# Mutating a minibinder against Xanthomonas Clp

The target is the CRP-like protein Clp from Xanthomonas campestris pv. campestris.

Target sequence: MSLGNTTVVTTTVRNATPSLTLDAGTIERFLAHSHRRRYPTRTDVFRPGDPAGTLYYVISGSVSIIAEEDDDRELVLGYFGSGEFVGEMGLFIESDTREVILRTRTQCELAEISYERLQQLFQTSLSPDAPRILYAIGVQLSKRLLDTTRKASRLAFLDVTDRIVRTLHDLSKEPEAMSHPQGTQLRVSRQELARLVGCSREMAGRVLKKLQADGLLHARGKTVVLYGTR

Starting minibinder: STMAEKLFSYLREILSNLKDTKYKKIKKIATKKMKEIEKLYEEQGGLDTDEVFFKIVNLFAILYKIVN

This is the structural model for those sequences.
């Protein structure tokens, strides 16, 4: 069902605790039926317009789901790491083509299986596992929804500066964040921040410059050090 | 409690977070669909079946697409 084509500006920052809802045996049986493929960093696994027929599971690495706007702006809908399913929407909502970009953030290994094959397996080899696999996808999707709706609520009360500050704080809680003598070190570009908060790259740069002038952080290239965190 | 009850709890929280008036009609439809799924779950004896989970996750997917 499509009630609208509205894109909500959201950021998903995850402390990835992969597949705590699936036991090792179920994961192993699922993976045995998948094709495993390695991807270099910054690679588009699929793009808008591609056939929507494949479910992915992140074995290792990190990926982004990105919405593309008419004017070539990109909005990051979320980051996803090992133990997470991506590309699952087409399993549940009939669609001929993808509407978003799946792009690697690091070198990745992904397990890949067609929706058609998976549905056949749910009737055969994976029949005992199907409720648990569907539950795991459901928990994952519900958490993404909770993150999205909470961020939308924050946007109703915050301007762009507040959105960037909150986004940097959320990123500082990710496993990729590093301790620094002056606080917490992050790896995020102005372009990536702009996509995460839904503003222009130029605006993200102006806000970072202001925050740096205010003594709240230091930013050079993709490296941001948030002072007084941790 | 059960896996299904946990998913229903998440769904209720998601719907409560949709406070913008543009979502009023969608919340009404989604609440009705949720109650239909809850009835199916009860009719099946509260068992965690792939049919119930598929329907719940389908509703999550619809909401995710509308919100994003």
């Amino acid at each position: 069902m499509s009630l609208g084509n509205t894109t909500v500006v959201t950021t998903t920052v995850r402390n990835a605790t992969p597949s705590l809802t699936l036991d090792a045996g179920t994961i192993e049986r699922f993976l045995a039926h998948s094709h495993r493929r390695r991807y270099p960093t910054r690679t588009d696994v699929f793009r808008p317009g591609d056939p929507a027929g494949t479910l992915y599971y992140v074995i290792s690495g990190s990926v982004s789901i990105i919405a593309e706007e008419d004017d070539d702006r990109e909005l990051v809908l979320g980051y996803f790491g090992s133990g997470e399913f991506v590309g699952e929407m087409g399993l549940f909502i009939e669609s001929d083509t993808r509407e978003v970009i799946l792009r690697t953030r690091t070198q990745c290994e992904l397990a890949e299986i067609s929706y058609e094959r998976l549905q056949q397996l749910f009737q055969t080899s994976l029949s005992p596992d199907a409720p648990r696999i569907l539950y795991a996808i459901g928990v994952q999707l519900s958490k993404r929804l909770l993150d999205t709706t909470r961020k939308a609520s924050r946007l109703a009360f915050l301007d762009v500066t507040d959105r960037i500050v909150r986004t940097l704080h959320d990123l500082s809680k990710e496993p990729e964040a590093m301790s620094h003598p002056q606080g917490t070190q992050l790896r995020v570009s102005r372009q990536e921040l702009a996509r995460l908060v839904g503003c222009s790259r130029e605006m993200a740069g102006r806000v970072l410059k202001k925050l740096q002038a205010d003594g709240l952080l230091h930013a050079r290239g993709k490296t941001v050090v948030l002072y007084g965190t941790r | 409690s059960t896996m299904a009850e946990k998913l229903f709890s998440y769904l209720r929280e998601i719907l409560s977070n949709l406070k913008d008036t543009k979502y009023k009609k969608i919340k009404k439809i989604a609440t009705k669909k949720m109650k239909e799924i809850e009835k199916l779950y009860e009719e099946q004896g509260g068992l965690d079946t792939d049919e119930v989970f598929f329907k719940i996750v389908n509703l999550f997917a619809i909401l995710y697409k509308i919100v994003n």

Mutations are always in the 68-residue binder. Higher residue numbers belong to the target, as do any explicitly marked.

Binder helices 1 and 3 lie against a helical stretch of Clp from Pro131 to Arg150, and helix 3 also reaches Met89, Phe92, Ile93 and Glu99. All structures and outcomes here are computed, so experiments might show something different. Each mutant is built on and compared with the current lead, initially the starting design.

## Mutant 1

Are p.Phe53Met, p.Tyr64Glu and p.Ile66Val tolerated together?

Prediction: No, much affinity is lost. In helix 3, Phe53 rests against Pro131, Leu134 and Tyr135, and Tyr64 against Met89, Leu141, Arg144 and Leu145; Ile66 has no steady partner. The mutant cannot be placed reliably, perhaps because glutamate brings charge into a largely hydrophobic patch.

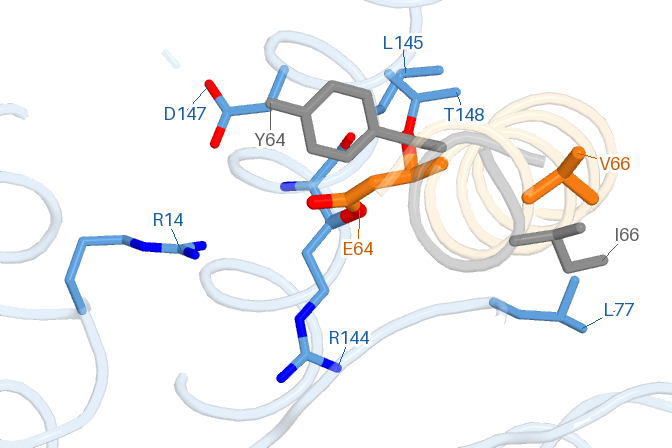
p.Tyr64Glu and p.Ile66Val near target Arg144 and Leu145, with the old binder overlaid on the new pose, old side chains gray, new ones orange and target residues blue. The close-ups each come from a single predicted structure, whose polar contacts are dashed; the discussion ignores those that don't recur across predictions.

## Mutant 2

Would p.Met3Tyr with p.Asn68Phe make the binder better?

Prediction: Probably not; it looks far worse. Position 3 still touches Tyr135, while terminal Phe68 settles against Leu77 and Thr148. Elsewhere, Leu7 and Phe60 leave Gly138, and Asn17 loses its hydrogen bond to Thr149, suggesting a disturbed central fit.

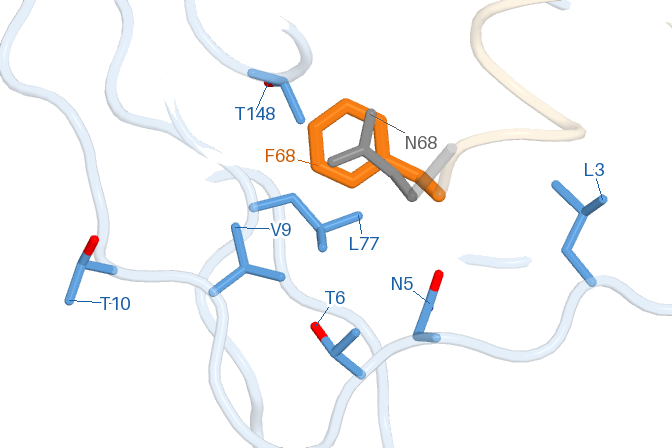
p.Asn68Phe near target Asn5, Leu77 and Thr148.

## Mutant 3

Is the p.Phe60Thr mutant a stronger binder than the current lead?

Prediction: No, far weaker. Phe60 in helix 3 covers Gly138, Leu141, Ser142 and Leu145, and with threonine no dependable pose emerges. Its short, beta-branched side chain may both pack poorly and destabilize the helix.

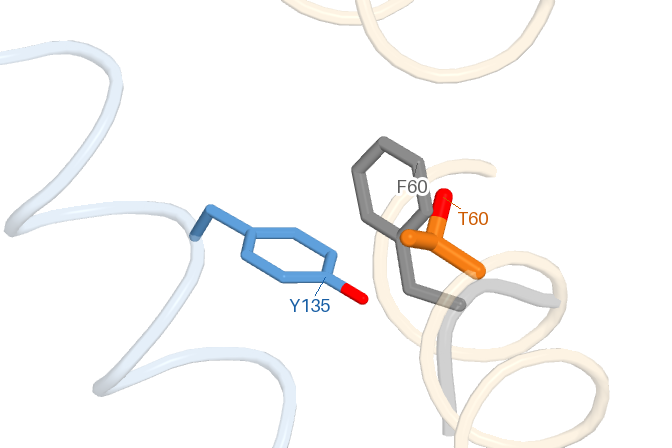
p.Phe60Thr in an overlay, with target Tyr135.

## Mutant 4

Does combining p.Leu7Phe, p.Ile14Tyr and p.Asn68Thr cost affinity?

Prediction: Yes, a great deal. In helix 1, Leu7 fits against Tyr135, Gly138 and Val139, and Ile14 against Ser142, Leu145 and Leu146; Asn68 only grazes Clp. Aromatic rings may crowd the helices, though the mutant's placement is too uncertain to tell.

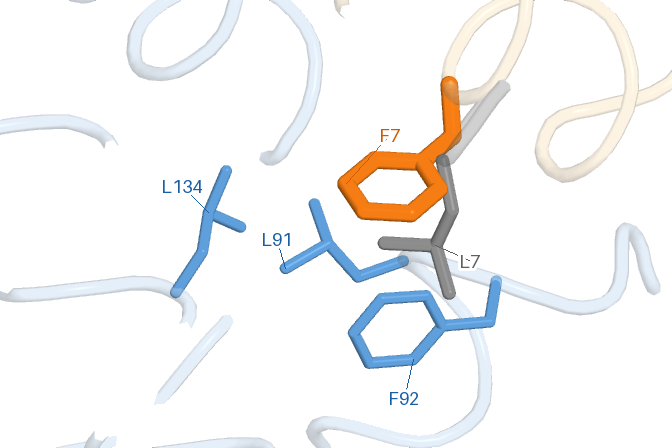
p.Leu7Phe in an overlay, with target Leu91, Phe92 and Leu134.

## Mutant 5

Are p.Lys6Glu and p.Asn58Lys tolerated without loss of affinity?

Prediction: Yes, and modelled affinity even improves. Lys6 in helix 1 hardly reaches Tyr135, whereas Glu6 lies against it and can accept its hydrogen bond. In helix 3, Lys58 trades a hydrogen bond to the Phe92 backbone for packing against that residue, which Ala61 now also touches. Either mutation could be responsible, and both are carried forward.

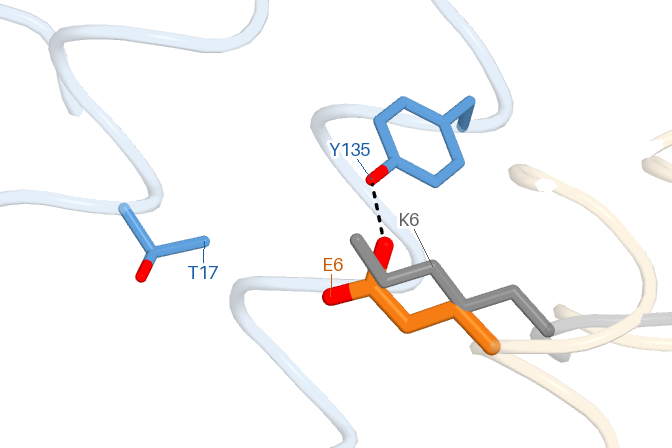
p.Lys6Glu near target Thr17 and Tyr135.

## Mutant 6

Would p.Asn17Leu, p.Lys58Tyr and p.Ile62Trp improve the binder?

Prediction: Probably not; it looks much worse. Leu17 cannot make asparagine's hydrogen bond to Thr149. Tyr58 reaches Ile93 as well as Phe92, but Trp62 largely gives up isoleucine's contact with Ile93. Both the lost bond and the added bulk may contribute.

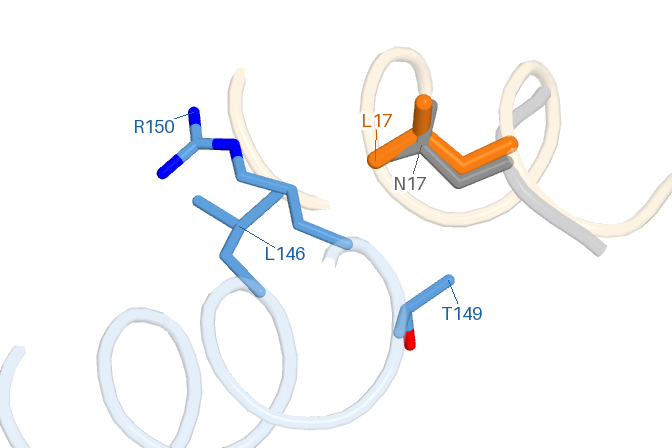
p.Asn17Leu near target Leu146, Thr149 and Arg150.

## Mutant 7

Does p.Phe54Leu give a stronger binder than the current lead?

Prediction: No, a weaker one. Phe54 in helix 3 bridges Phe92 and Leu134. Leucine reaches only Leu134, and Lys58 also loses Phe92, so spanning this gap probably takes the ring's reach.

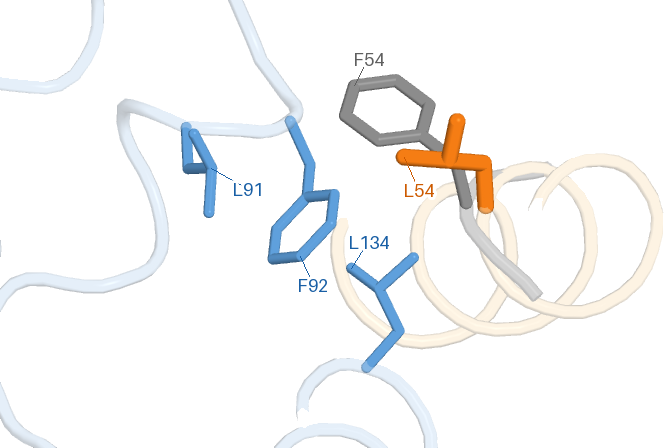
p.Phe54Leu near target Leu91, Phe92 and Leu134.

## Mutant 8

Does the p.Tyr10Leu mutant lose affinity for Clp?

Prediction: No, computed affinity is roughly preserved. Tyr10 in helix 1 touches Ser142 and Leu146, while leucine keeps only Ser142. The ring seems dispensable, but without a gain the current lead stays.

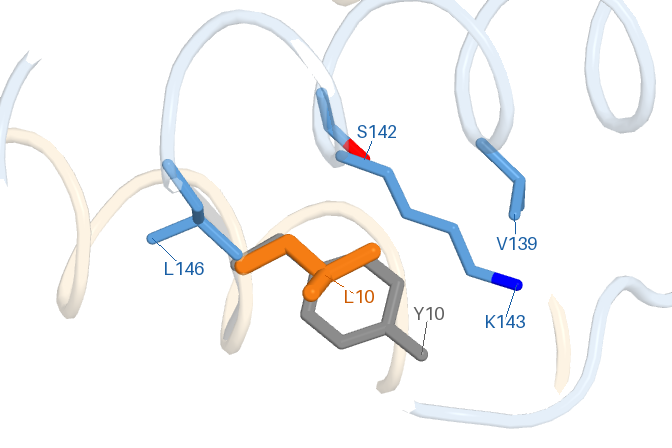
p.Tyr10Leu near target Ser142 and Leu146.

## Mutant 9

Are p.Met3Trp, p.Thr49Leu and p.Phe54Tyr tolerated together?

Prediction: No, expected affinity falls sharply. Met3 normally meets Tyr135, loop residue Thr49 skims Pro131, and Phe54 lies against Phe92 and Leu134. Extra bulk or a buried hydroxyl might interfere, but without a trustworthy pose the cause remains open.

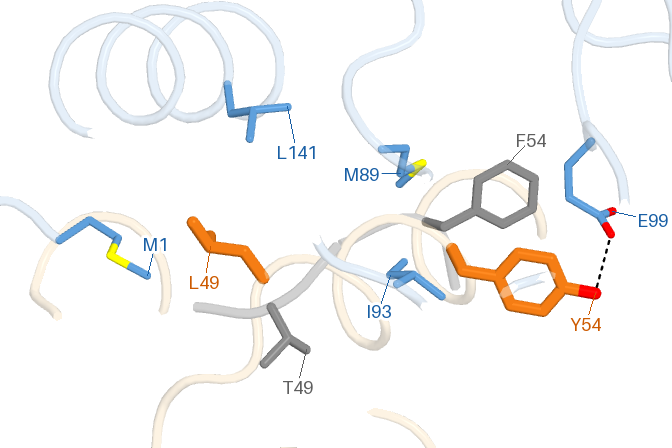
p.Phe54Tyr and p.Thr49Leu in an overlay, with target Met89, Ile93 and Leu141.

## Mutant 10

Would p.Phe53Leu with p.Phe60Asn make the binder better?

Prediction: Probably not; it looks unchanged, and neither is kept. Leu53 retains Pro131 and Leu134 but loses Tyr135. Asn60 leaves Gly138, keeps Leu141 and hydrogen-bonds to Ser142, which may offset the lost packing. Position 60 apparently need not be aromatic.

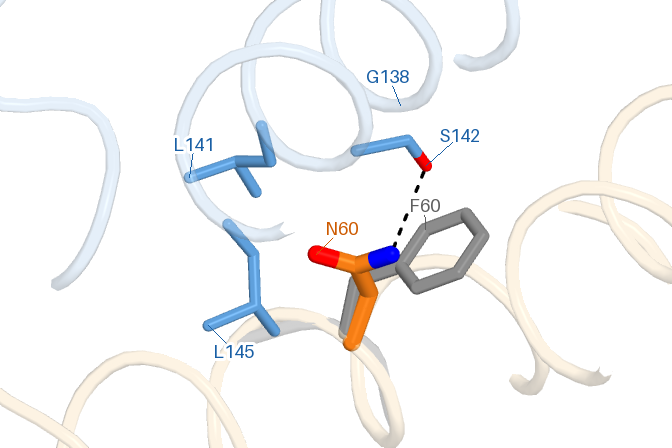
p.Phe60Asn near target Leu141 and Ser142.

## Mutant 11

Do p.Asp50Phe, p.Phe53Ala and p.Phe60Leu together give a stronger binder?

Prediction: Yes, slightly stronger. Early in helix 3, Asp50 touches Ala130 and Pro131; phenylalanine instead reaches Phe122, Ala130 and Leu134, a nonpolar patch that plausibly suits it better. Ala53 keeps only Leu134, while Leu60 preserves contact with Gly138, Leu141 and Ser142. All three are carried forward, although the credit cannot be divided here.

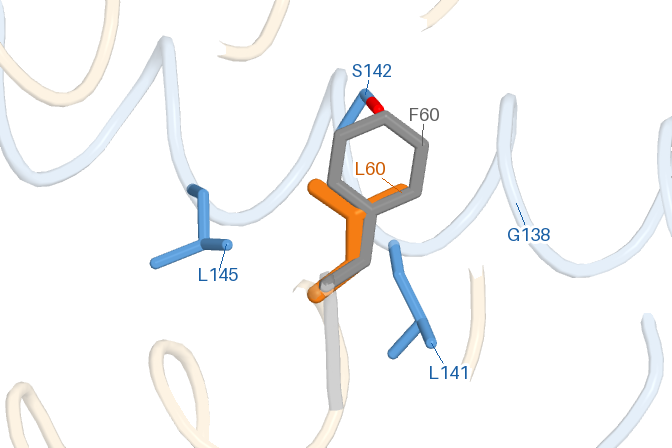
p.Phe60Leu near target Gly138, Leu141 and Ser142.

## Mutant 12

Does combining p.Glu13Ile, p.Ala53Asp and p.Lys65Tyr cost affinity?

Prediction: No, it stays about level. Ile13 keeps Leu146 but forfeits the salt bridge to Arg150, Tyr65 replaces a salt bridge to Glu99 with a hydrogen bond, and Asp53 only brushes Pro131 and Leu134. The bridges seem nonessential. None of the mutations is kept.

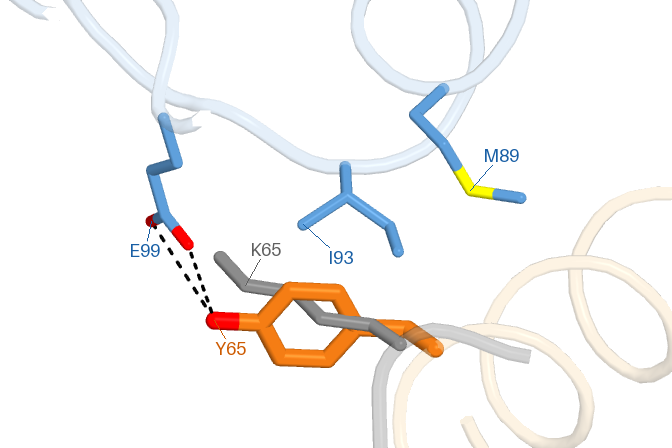
p.Lys65Tyr near target Ile93 and Glu99.

## Mutant 13

Are p.Asn17Leu, p.Val57Leu and p.Val67Ile tolerated without loss of affinity?

Prediction: No, modelled affinity drops. Leu17 again lacks the hydrogen bond to Thr149. Leu57 exchanges Leu134 for Ile137, and Ile67 still meets Leu145. Nearby, Lys58 loses Phe92 and Ile62 loses Ile93, so the longer side chain at 57 may displace helix 3.

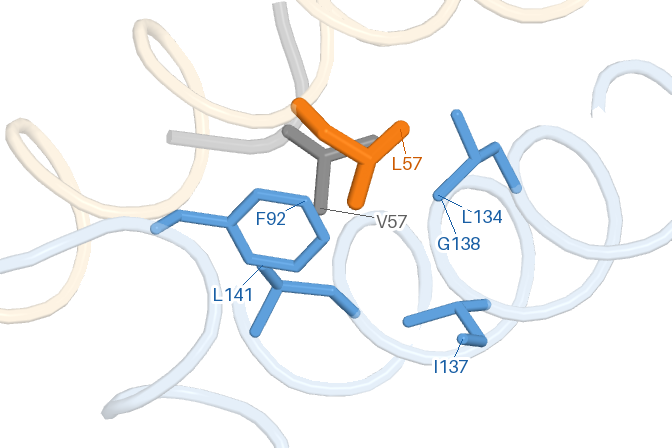
p.Val57Leu near target Phe92, Ile137 and Gly138.

## Mutant 14

Would p.Asp48Arg make the binder better?

Prediction: Probably not; it looks worse. Asp48, in the loop before helix 3, scarcely meets Pro131, and arginine finds no lasting partner. The contacts do not explain the decline; aspartate might help stabilize the start of the helix.

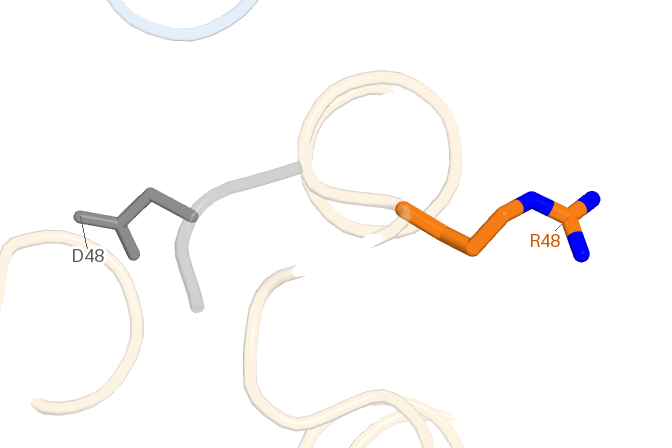
p.Asp48Arg in an overlay, with no target residue close enough to draw.

## Mutant 15

Is the p.Ala53Phe mutant a stronger binder than the current lead?

Prediction: Yes, slightly. Alanine touches only Leu134, whereas the restored ring also covers Pro131 and Tyr135, probably burying more nonpolar surface. Phe53 is carried forward alongside Phe50 and Leu60.

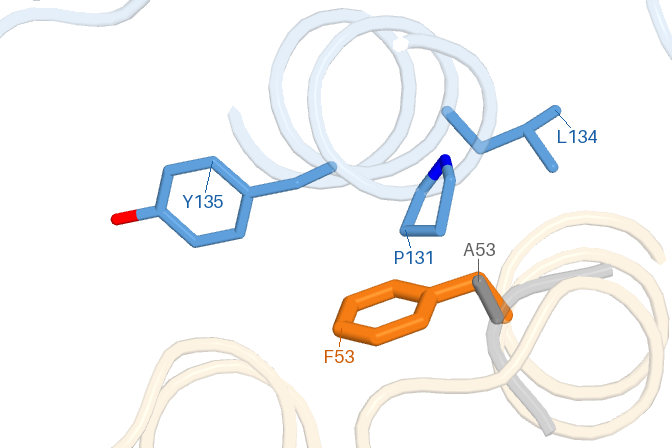
p.Ala53Phe near target Pro131, Leu134 and Tyr135.

## Mutant 16

Does the p.Tyr64Phe mutant lose affinity?

Prediction: No, expected affinity is about the same. Phenylalanine keeps tyrosine's contacts with Met89, Leu141, Arg144 and Leu145, suggesting that the hydroxyl adds little. The current lead retains Tyr64.

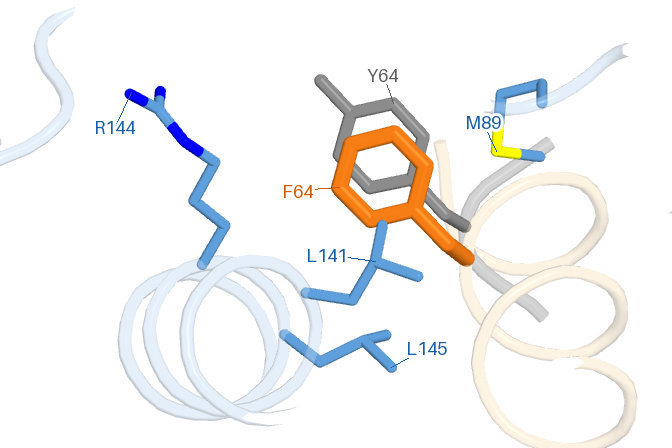
p.Tyr64Phe near target Met89, Leu141, Arg144 and Leu145.

## Mutant 17

Are p.Tyr10Leu and p.Tyr64Val tolerated together?

Prediction: Yes, with computed affinity essentially unchanged. Leu10 holds Ser142 while releasing Val139 and Leu146. Val64 loses Arg144 but keeps Met89, Leu141 and Leu145, so smaller hydrophobic residues appear sufficient. Neither is adopted.

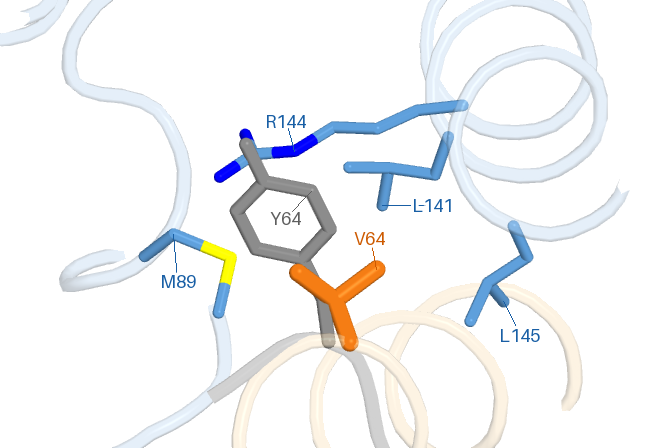
p.Tyr64Val near target Met89, Leu141 and Leu145.

## Mutant 18

Would p.Ala61Phe improve the binder?

Prediction: Probably not; it looks worse. Ala61 in helix 3 nestles against Met89, Phe92 and Ile93. Phenylalanine adds Glu88 and Leu141, but Tyr10 leaves Leu146, and helix 1 loses its polar links to Thr149 and Arg150. The ring may wedge the binder out of position.

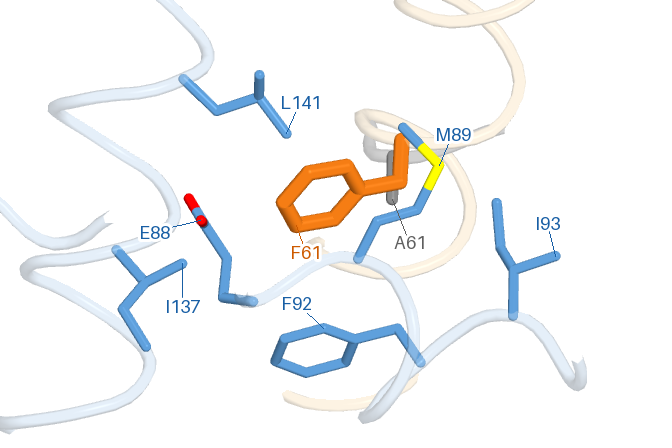
p.Ala61Phe near target Met89, Phe92 and Ile93.

## Mutant 19

Is the p.Tyr10Trp mutant a stronger binder than the current lead?

Prediction: No, weaker. Tryptophan keeps Ser142 and Leu146 but trades Val139 for Lys143, while Asn17 separates from Thr149. Since leucine is tolerated here, excess bulk shifting helix 1 is a plausible cause.

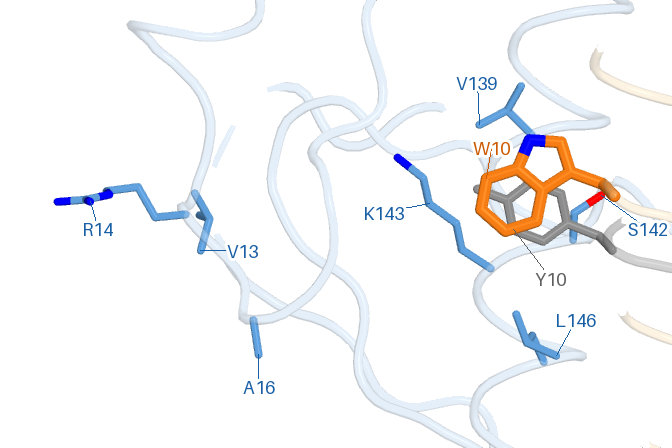
p.Tyr10Trp near target Ser142, Lys143 and Leu146.

## What Clp wants from a binder

The best design is mutant 15, predicted to be far better than the start. It carries p.Lys6Glu, p.Asp50Phe, p.Asn58Lys and p.Phe60Leu.

Final sequence: STMAEELFSYLREILSNLKDTKYKKIKKIATKKMKEIEKLYEEQGGLDTFEVFFKIVKLLAILYKIVN

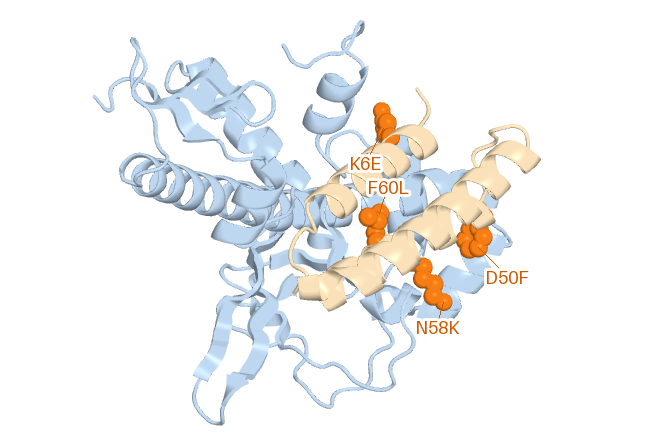
The final complex, with Clp pale blue, the binder pale orange and side chains that differ from the start as orange spheres.

The predictions favor a hydrophobic face on helix 3. Phenylalanine at 54 bridges Phe92 and Leu134, and another at 53 adds a little. Phe50 and Leu60 are supported as a pair, as are Glu6 and Lys58. Position 61 prefers alanine to a large ring, and 57 may be best left as valine. Position 64 accepts tyrosine, phenylalanine or valine.

On helix 1, they favor tyrosine or leucine at 10. Evidence from combined mutations also supports keeping aliphatic Leu7 and Ile14, and Asn17 for its hydrogen bond to Thr149. The salt bridges from Glu13 and Lys65 appear replaceable.

The predictions argue against tryptophan at 10, arginine at 48, leucine at 54, threonine at 60, phenylalanine at 61 and, less certainly, a negative charge at 64. Added bulk seems useful only where it covers nonpolar target surface without unseating either helix.